# Exploring a nanobody against a Paracoccus monooxygenase

The target is a monooxygenase from Paracoccus, or possibly one domain of it: MQLIVRYTHADPATFRTAFDADAEDRGRNGLTLLQLWREDDGHSWALFQVGNPKAARDYLKGAAAVFAAQAGVTATDAHFVETV

The starting binder is a nanobody, numbered sequentially along its chain: DVQLVESGGGLVQPGGSLRLSCAASGRSISTHIMGWFRQAPGKAREFVVAIDWDGKIYDAVSLEGRFTISRDNAKNTVYLQINSLRPEDTAVYYCASIDVEAFGGGSSYRLRVYWGQGTLVTVSS

Backbone model:
């Protein structure tokens, strides 16, 4: 199971700094970064391996909002996906 | 319709204190993450503090605990207590509701930030 996320952010440098700093918190919730992409100055994409689906959902409902605030993220669209 | 109305801003002297209020309508603050942000002139909007539905508090480390969030669920109102005010605290302060929705049976999640119109705090002698 993986999680694919699109972030809408105000500043790509601010986003990247906060994103890198959030890695430990994501890891505690079973999210391991596989890939980070920049779509444009206002949008980035991430792919995570999901090691704990319940913890990942709890993170998305709570702590991800604190990350978003620190990263200047105003919208997040996240999808759990399976390999076919 | 969700509305967040901030009040309590004004001119204060350095070292003073101020309490901001955010009256919410169109949603219950008890089931959402509520937060305060600020934007100083010429700067990006920055996170100050938030409270989640369980009452867990998330604050910006750089603000040295001078900012305290609280809520009154019966009044559907969130508060920001600002102590030991400094000139660098001069900013427009925004209340925010951070919505997280699950859909597709929990296979998808959407986060959106809803903002109030802001209240100005000016710290000057």
């Amino acid at each position: 199971m993986q999680l694919i996320v699109r972030y809408t952010h105000a500043d790509p440098a601010t986003f990247r700094t906060a994103f890198d700093a959030d890695a430990e918190d994501r890891g505690r919730n079973g999210l391991t970064l596989l890939q980070l992409w920049r779509e444009d100055d206002g949008h980035s994409w991430a792919l995570f391996q999901v090691g704990n689906p319940k913890a990942a959902r709890d993170y998305l409902k709570g702590a991800a909002a604190v990350f978003a605030a620190q990263a200047g993220v105003t919208a997040t669209d996240a999808h759990f996906v399976e390999t076919v | 319709d969700v509305q967040l109305v901030e009040s309590g801003g004004g001119l204060v002297q350095p070292g003073g204190s101020l309490r901001l209020s955010c009256a919410a309508s169109g949603r219950s603050i008890s089931t959402h993450i509520m937060g305060w942000f600020r934007q100083a002139p010429g700067k990006a909007r920055e996170f100050v503090v938030a409270i989640d539905w369980d009452g867990k508090i998330y604050d910006a480390v750089s603000l040295e605990g001078r900012f305290t969030i609280s809520r009154d669920n019966a009044k559907n109102t969130v508060y920001l207590q600002i102590n030991s005010l400094r000139p660098e605290d001069t900013a427009v302060y925004y209340c925010a509701s951070i919505d997280v929705e699950a859909f597709g049976g929990g296979s998808s999640y959407r986060l959106r930030v809803y903002w109030g119109q802001g209240t100005l705090v000016t710290v000057s002698s």

All structures and effects described here come from a prediction model, not from measurement, and real binding may differ.

## 1. Are I33V and S107K together predicted to help or hurt?

They help. In the binder's CDR1, I33 only grazes target K61, G62 and A65, whereas the smaller valine settles against A65 and V66. In CDR3, position 107 keeps its backbone hydrogen bond to target F80, and the binder's framework residue F47 gains contact with target Q70.

A better fit against the target helix may explain the gain, though neither substitution is tested alone. This candidate becomes the reference, the best design so far and the base for further changes.

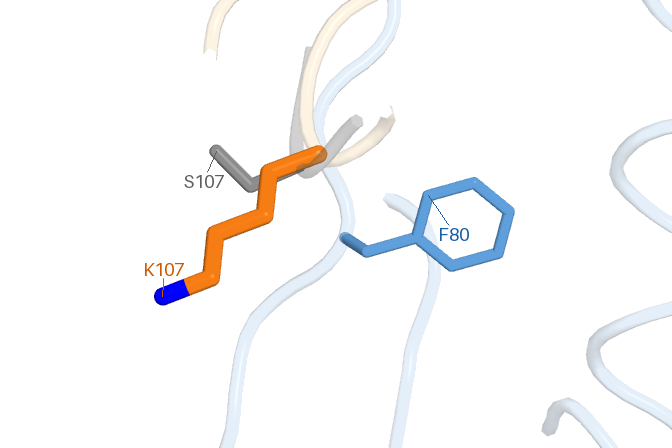
S107K beside target F80, with the old side chain in gray, the new one in orange and the target in blue. Each close-up shows one of several predicted models, with close polar atoms joined by dashes; the text counts only contacts that most of the models share.

## 2. What do T31R, S108Q and R112I do to the modelled interaction?

They tighten it. Position 31 in CDR1 makes no lasting target contact before or after. In CDR3, Q108 rests against target H79, where serine made a hydrogen bond. I112 gives up arginine's salt bridge to target D77 and only brushes T74 and A75.

These contacts don't explain the gain, but they suggest that this salt bridge is dispensable. All three substitutions carry forward.

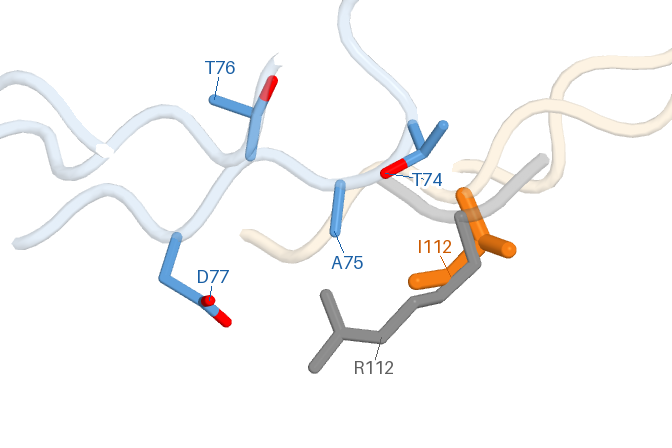
R112I with target T74, A75, T76 and D77.

## 3. True or false: K107G weakens predicted binding?

True, and by a lot. The backbone hydrogen bond to target F80 survives, but the binder's V100 loses contact with target K61. Glycine allows the backbone much more freedom than lysine or serine, so it may unsettle the stretch of CDR3 that lies along the target's strand. K107 stays.

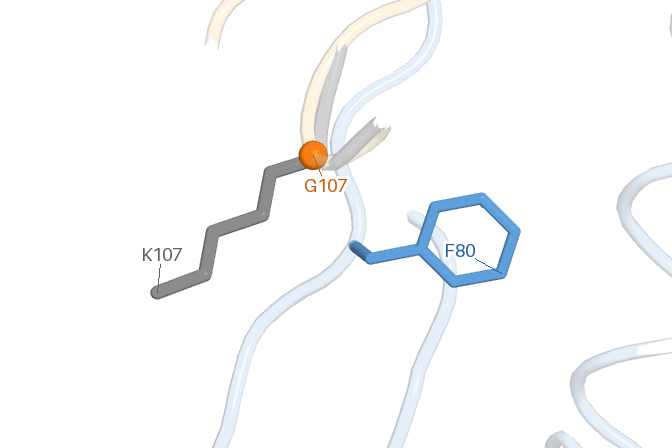
K107G next to target F80.

## 4. How would a version with Y58F and V113L compare with the reference?

Its predicted affinity is lower. Y58, in CDR2, lies against target G62, A63 and V66, while phenylalanine, lacking only the hydroxyl, holds no steady contact. In CDR3, L113 keeps valine's backbone bond to target T74 and its contact with A69, but loses A68. Either loss of packing could be responsible, and neither substitution is kept.

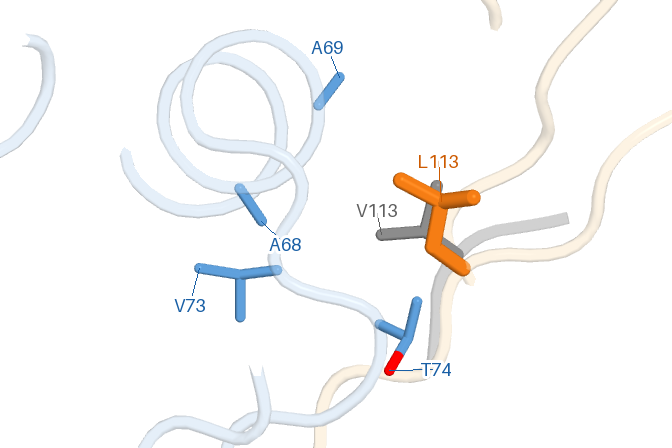
V113L among target A68, A69, V73 and T74.

## 5. Is R110N expected to help or hurt?

It hurts badly. The binder's R110 forms a salt bridge with target D77. Asparagine, short and neutral, hardly reaches T76 or D77, and the contact between binder V100 and target K61 also disappears. With R112 already gone, R110 is the aspartate's remaining charged partner, which may be why it matters so much. The arginine stays.

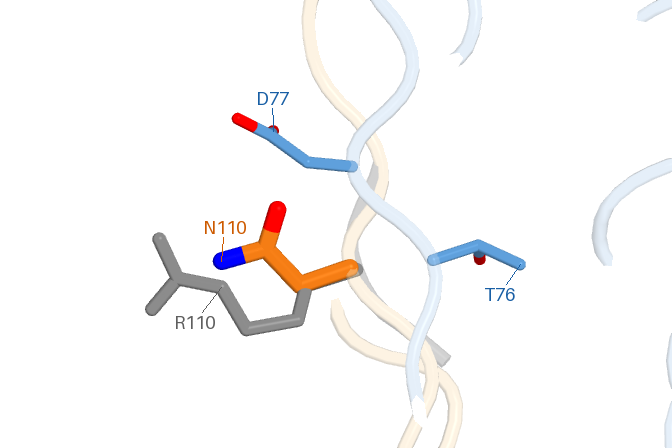
R110N near target T76 and D77.

## 6. What do Y58L, Y109L and L111S do to the modelled interaction?

They loosen it. Of tyrosine's three contacts on the target helix, L58 retains only A63. In CDR3, Y109 nestles among target R57, L60, K61 and F80, but leucine reaches only L60. S111 trades leucine's packing on target A64 and A65 for an extra hydrogen bond to T76.

Both CDR3 positions keep their backbone bonds, so lost side-chain packing is the likely cost. The reference stands.

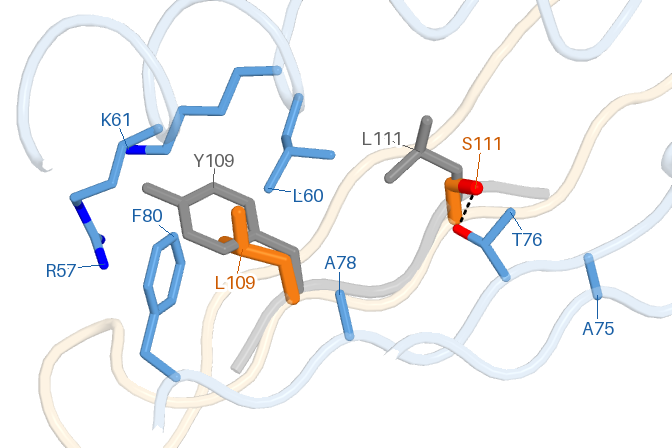
Y109L and L111S with target R57, L60, K61, A75, T76, A78 and F80.

## 7. True or false: Y58N makes this a weaker binder in the model?

True, much weaker. Asparagine only skims target V66 and loses G62 and A63. Small residues leave this part of the helix shallow and largely nonpolar, which probably suits a broad ring better than a short amide. Since phenylalanine also lost these contacts, tyrosine's hydroxyl may contribute too. Y58 stays.

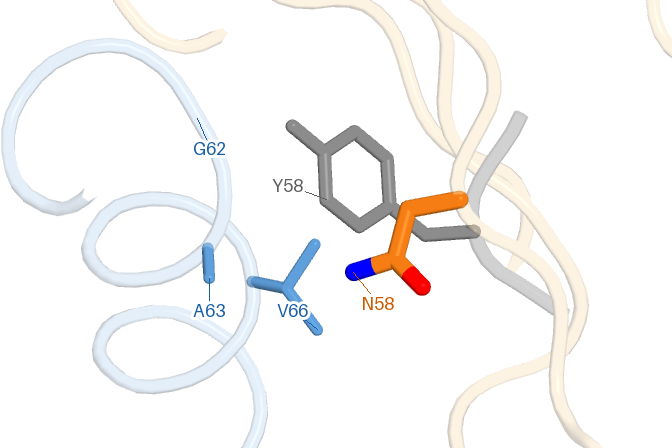
Y58N facing target G62, A63 and V66.

## 8. How would a version differing only by Q108L compare?

Its computed affinity is lower than the reference's. Both side chains lie against target H79, so the contacts offer no clear explanation. A polar group, which glutamine and the original serine both have, may be more comfortable beside the histidine. Q108 is retained.

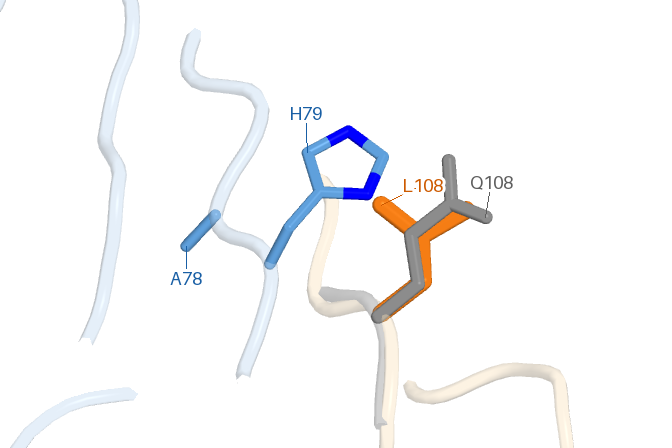
Q108L beside target A78 and H79.

## 9. Should we expect Y58H and R110I to help or hurt?

They are predicted to hurt. The smaller ring of H58 holds on to target V66 but loses G62 and A63. I110 cannot form a salt bridge and makes only glancing contact with target T76 and D77.

The drop is milder than with either Y58N or R110N alone, a reminder that the choice of replacement matters and effects need not add up. The reference is unchanged.

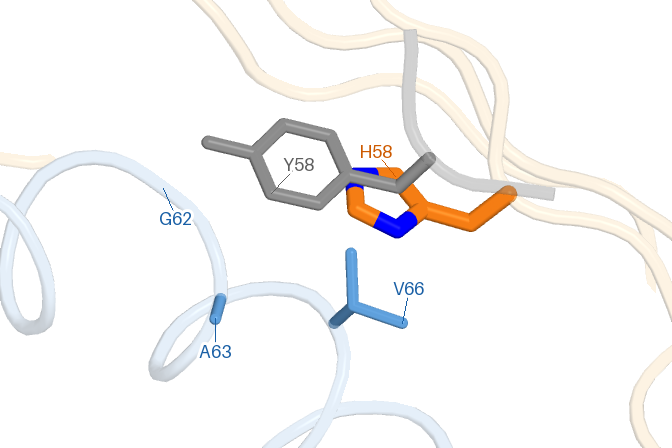
Y58H with target G62, A63 and V66.

## 10. What does I98V do to the modelled interaction?

It tightens it. This CDR3 residue sits against target A65 whether it is isoleucine or valine. The contacts don't reveal the reason, though one carbon fewer may let the binder fit the helix more comfortably. This candidate is the new reference.

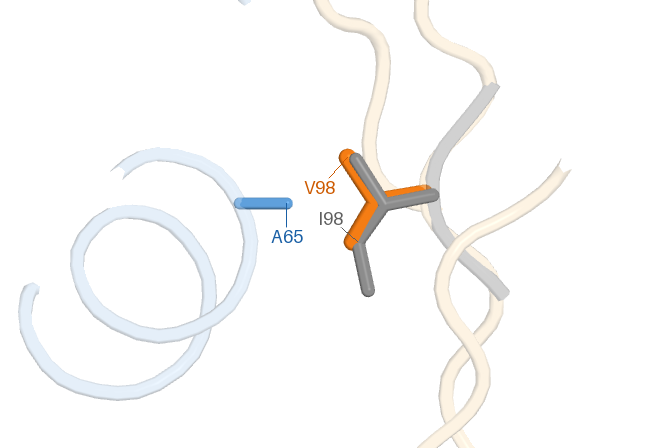
I98V against target A65.

## 11. True or false: W53S weakens predicted binding?

False, it strengthens it. W53, in CDR2, leans on target K61, while serine has no steady partner on the target. A lost contact doesn't itself explain a gain, but the bulky tryptophan may have crowded a lysine that the binder's V100 and Y109 also touch. W53S carries forward.

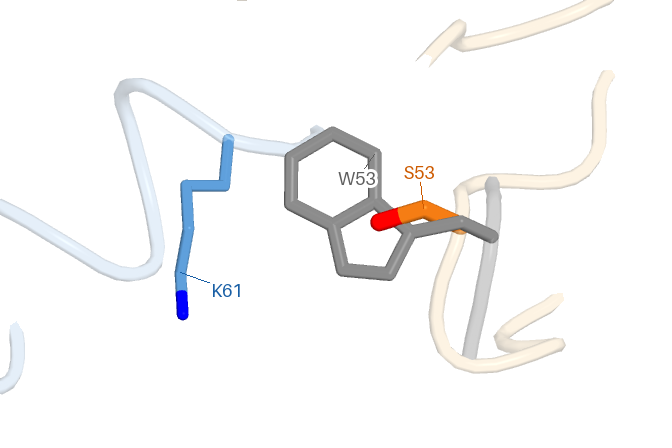
W53S near target K61.

## 12. How would a version with just G106E compare with the reference?

Its predicted affinity is roughly unchanged. This CDR3 position keeps its backbone hydrogen bond to target R57, and the glutamate adds some packing against that arginine. Despite the opposite charges, no salt bridge appears. There seems to be room for a side chain but little reward, so G106 stays.

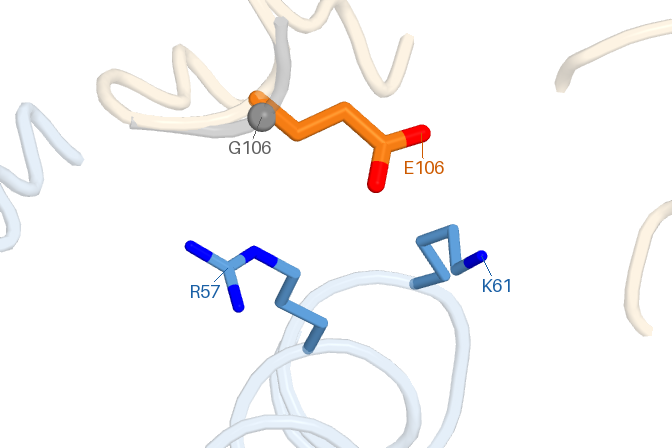
G106E with target R57 and K61.

## 13. Are D52Q, Y109E and I112N predicted to help or hurt?

They hurt severely, and the model can no longer place the binder with confidence. In the reference, D52 in CDR2 just brushes target K61 and G62, I112 rests on A75, and Y109 fills its site among R57, L60, K61 and F80.

Putting a charge beside the nonpolar L60 and F80 is a plausible cause, but without a reliable structure the three effects can't be separated. None is kept.

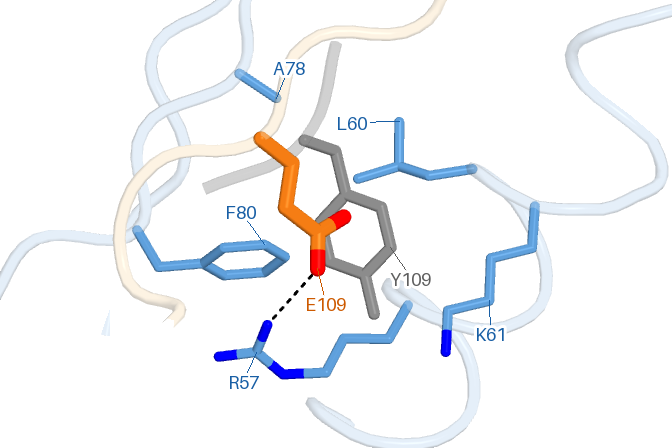
Y109E with target R57, L60, K61, A78 and F80.

## 14. What do D54Y, Y109N and V113K do to the modelled interaction?

They loosen it drastically, again leaving no trustworthy arrangement of the complex. D54, in CDR2, has only a marginal contact with target K61 to lose. Y109 and V113, however, both combine backbone bonds with packing, the valine against target A68 and A69. A small amide and a charged lysine probably suit those surfaces poorly. The reference stays.

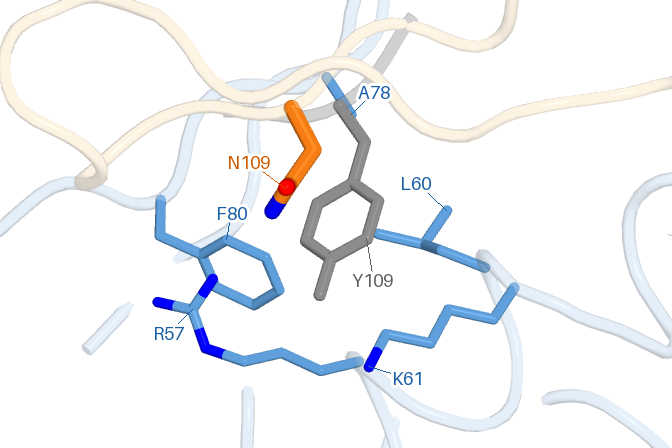
Y109N with target R57, L60, K61, A78 and F80.

## 15. True or false: Y109Q and R110Y weaken predicted binding?

True, and the loss is large. Q109 keeps the backbone bond to target A78 but packs only on L60. Y110 lies against target D77 with no positive charge to offer it.

Their neighbors shift too: binder Q108 gains a hydrogen bond to D77, L111 moves from A64 to A68, I112 leaves A75, and V113 swaps packing on A68 for T74. The new contacts apparently can't replace the ring at 109 and the salt bridge, and the candidate is set aside.

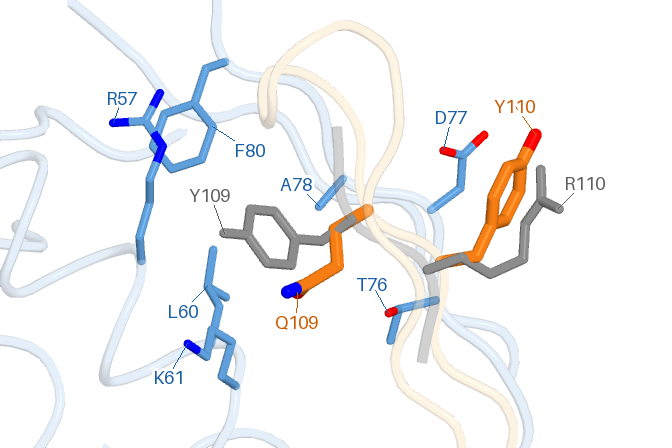
Y109Q and R110Y with target R57, L60, K61, T76, D77, A78 and F80.

## 16. How would a version differing only by Y109K compare?

Its expected affinity is far lower than the reference's. Lysine preserves the backbone bond to target A78 but loses all of tyrosine's packing, and a new salt bridge from binder D54 to target K61 doesn't compensate.

This single substitution isolates the importance of Y109. Its ring probably suits L60, F80 and the hydrocarbon stems of R57 and K61, whereas lysine brings a positive charge next to two others. Y109 stays.

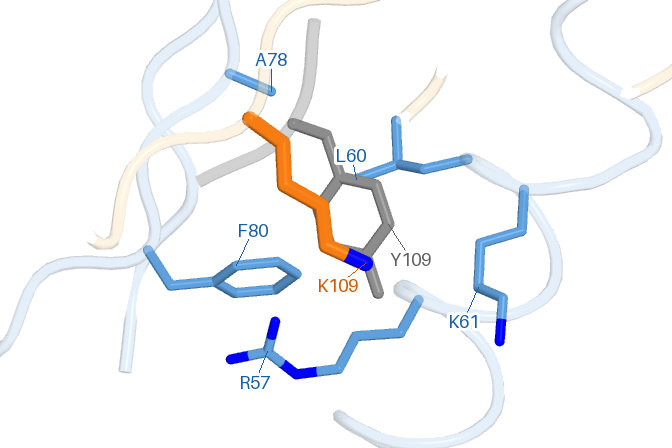
Y109K with target R57, L60, K61, A78 and F80.

## What this target wants

The best design is candidate 11, which carries T31R, I33V, W53S, I98V, S107K, S108Q and R112I. It has a confidently modelled interface and is predicted to bind far better than the starting nanobody.

Its sequence is: DVQLVESGGGLVQPGGSLRLSCAASGRSISRHVMGWFRQAPGKAREFVVAIDSDGKIYDAVSLEGRFTISRDNAKNTVYLQINSLRPEDTAVYYCASVDVEAFGGGKQYRLIVYWGQGTLVTVSS

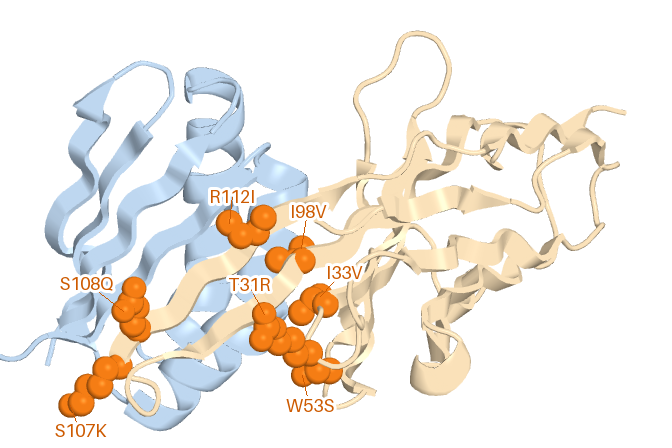
The final complex, with the target in pale blue, the binder in pale orange and the side chains changed from the start as orange spheres.

The predictions favor a CDR3 that runs along the target's strand, with binder positions 107, 109, 111 and 113 making backbone hydrogen bonds to F80, A78, T76 and T74. Along it, they favor tyrosine at 109 for the site around target L60 and F80, arginine at 110 to pair with D77, and glutamine over leucine at 108 beside H79.

Against the alanine-rich target helix, they favor tyrosine at binder position 58 and compact nonpolar side chains: V98, L111, V113 and probably V33, supported by framework residues F37, F47 and W115. Near target K61, a small serine at 53 does better than tryptophan.

The changes to avoid, according to the model, are glycine at 107, replacing the tyrosine at 58 or 109, and removing the positive charge at 110. Polar or charged residues at 111 and 113 also look risky, although they were tried only alongside other substitutions.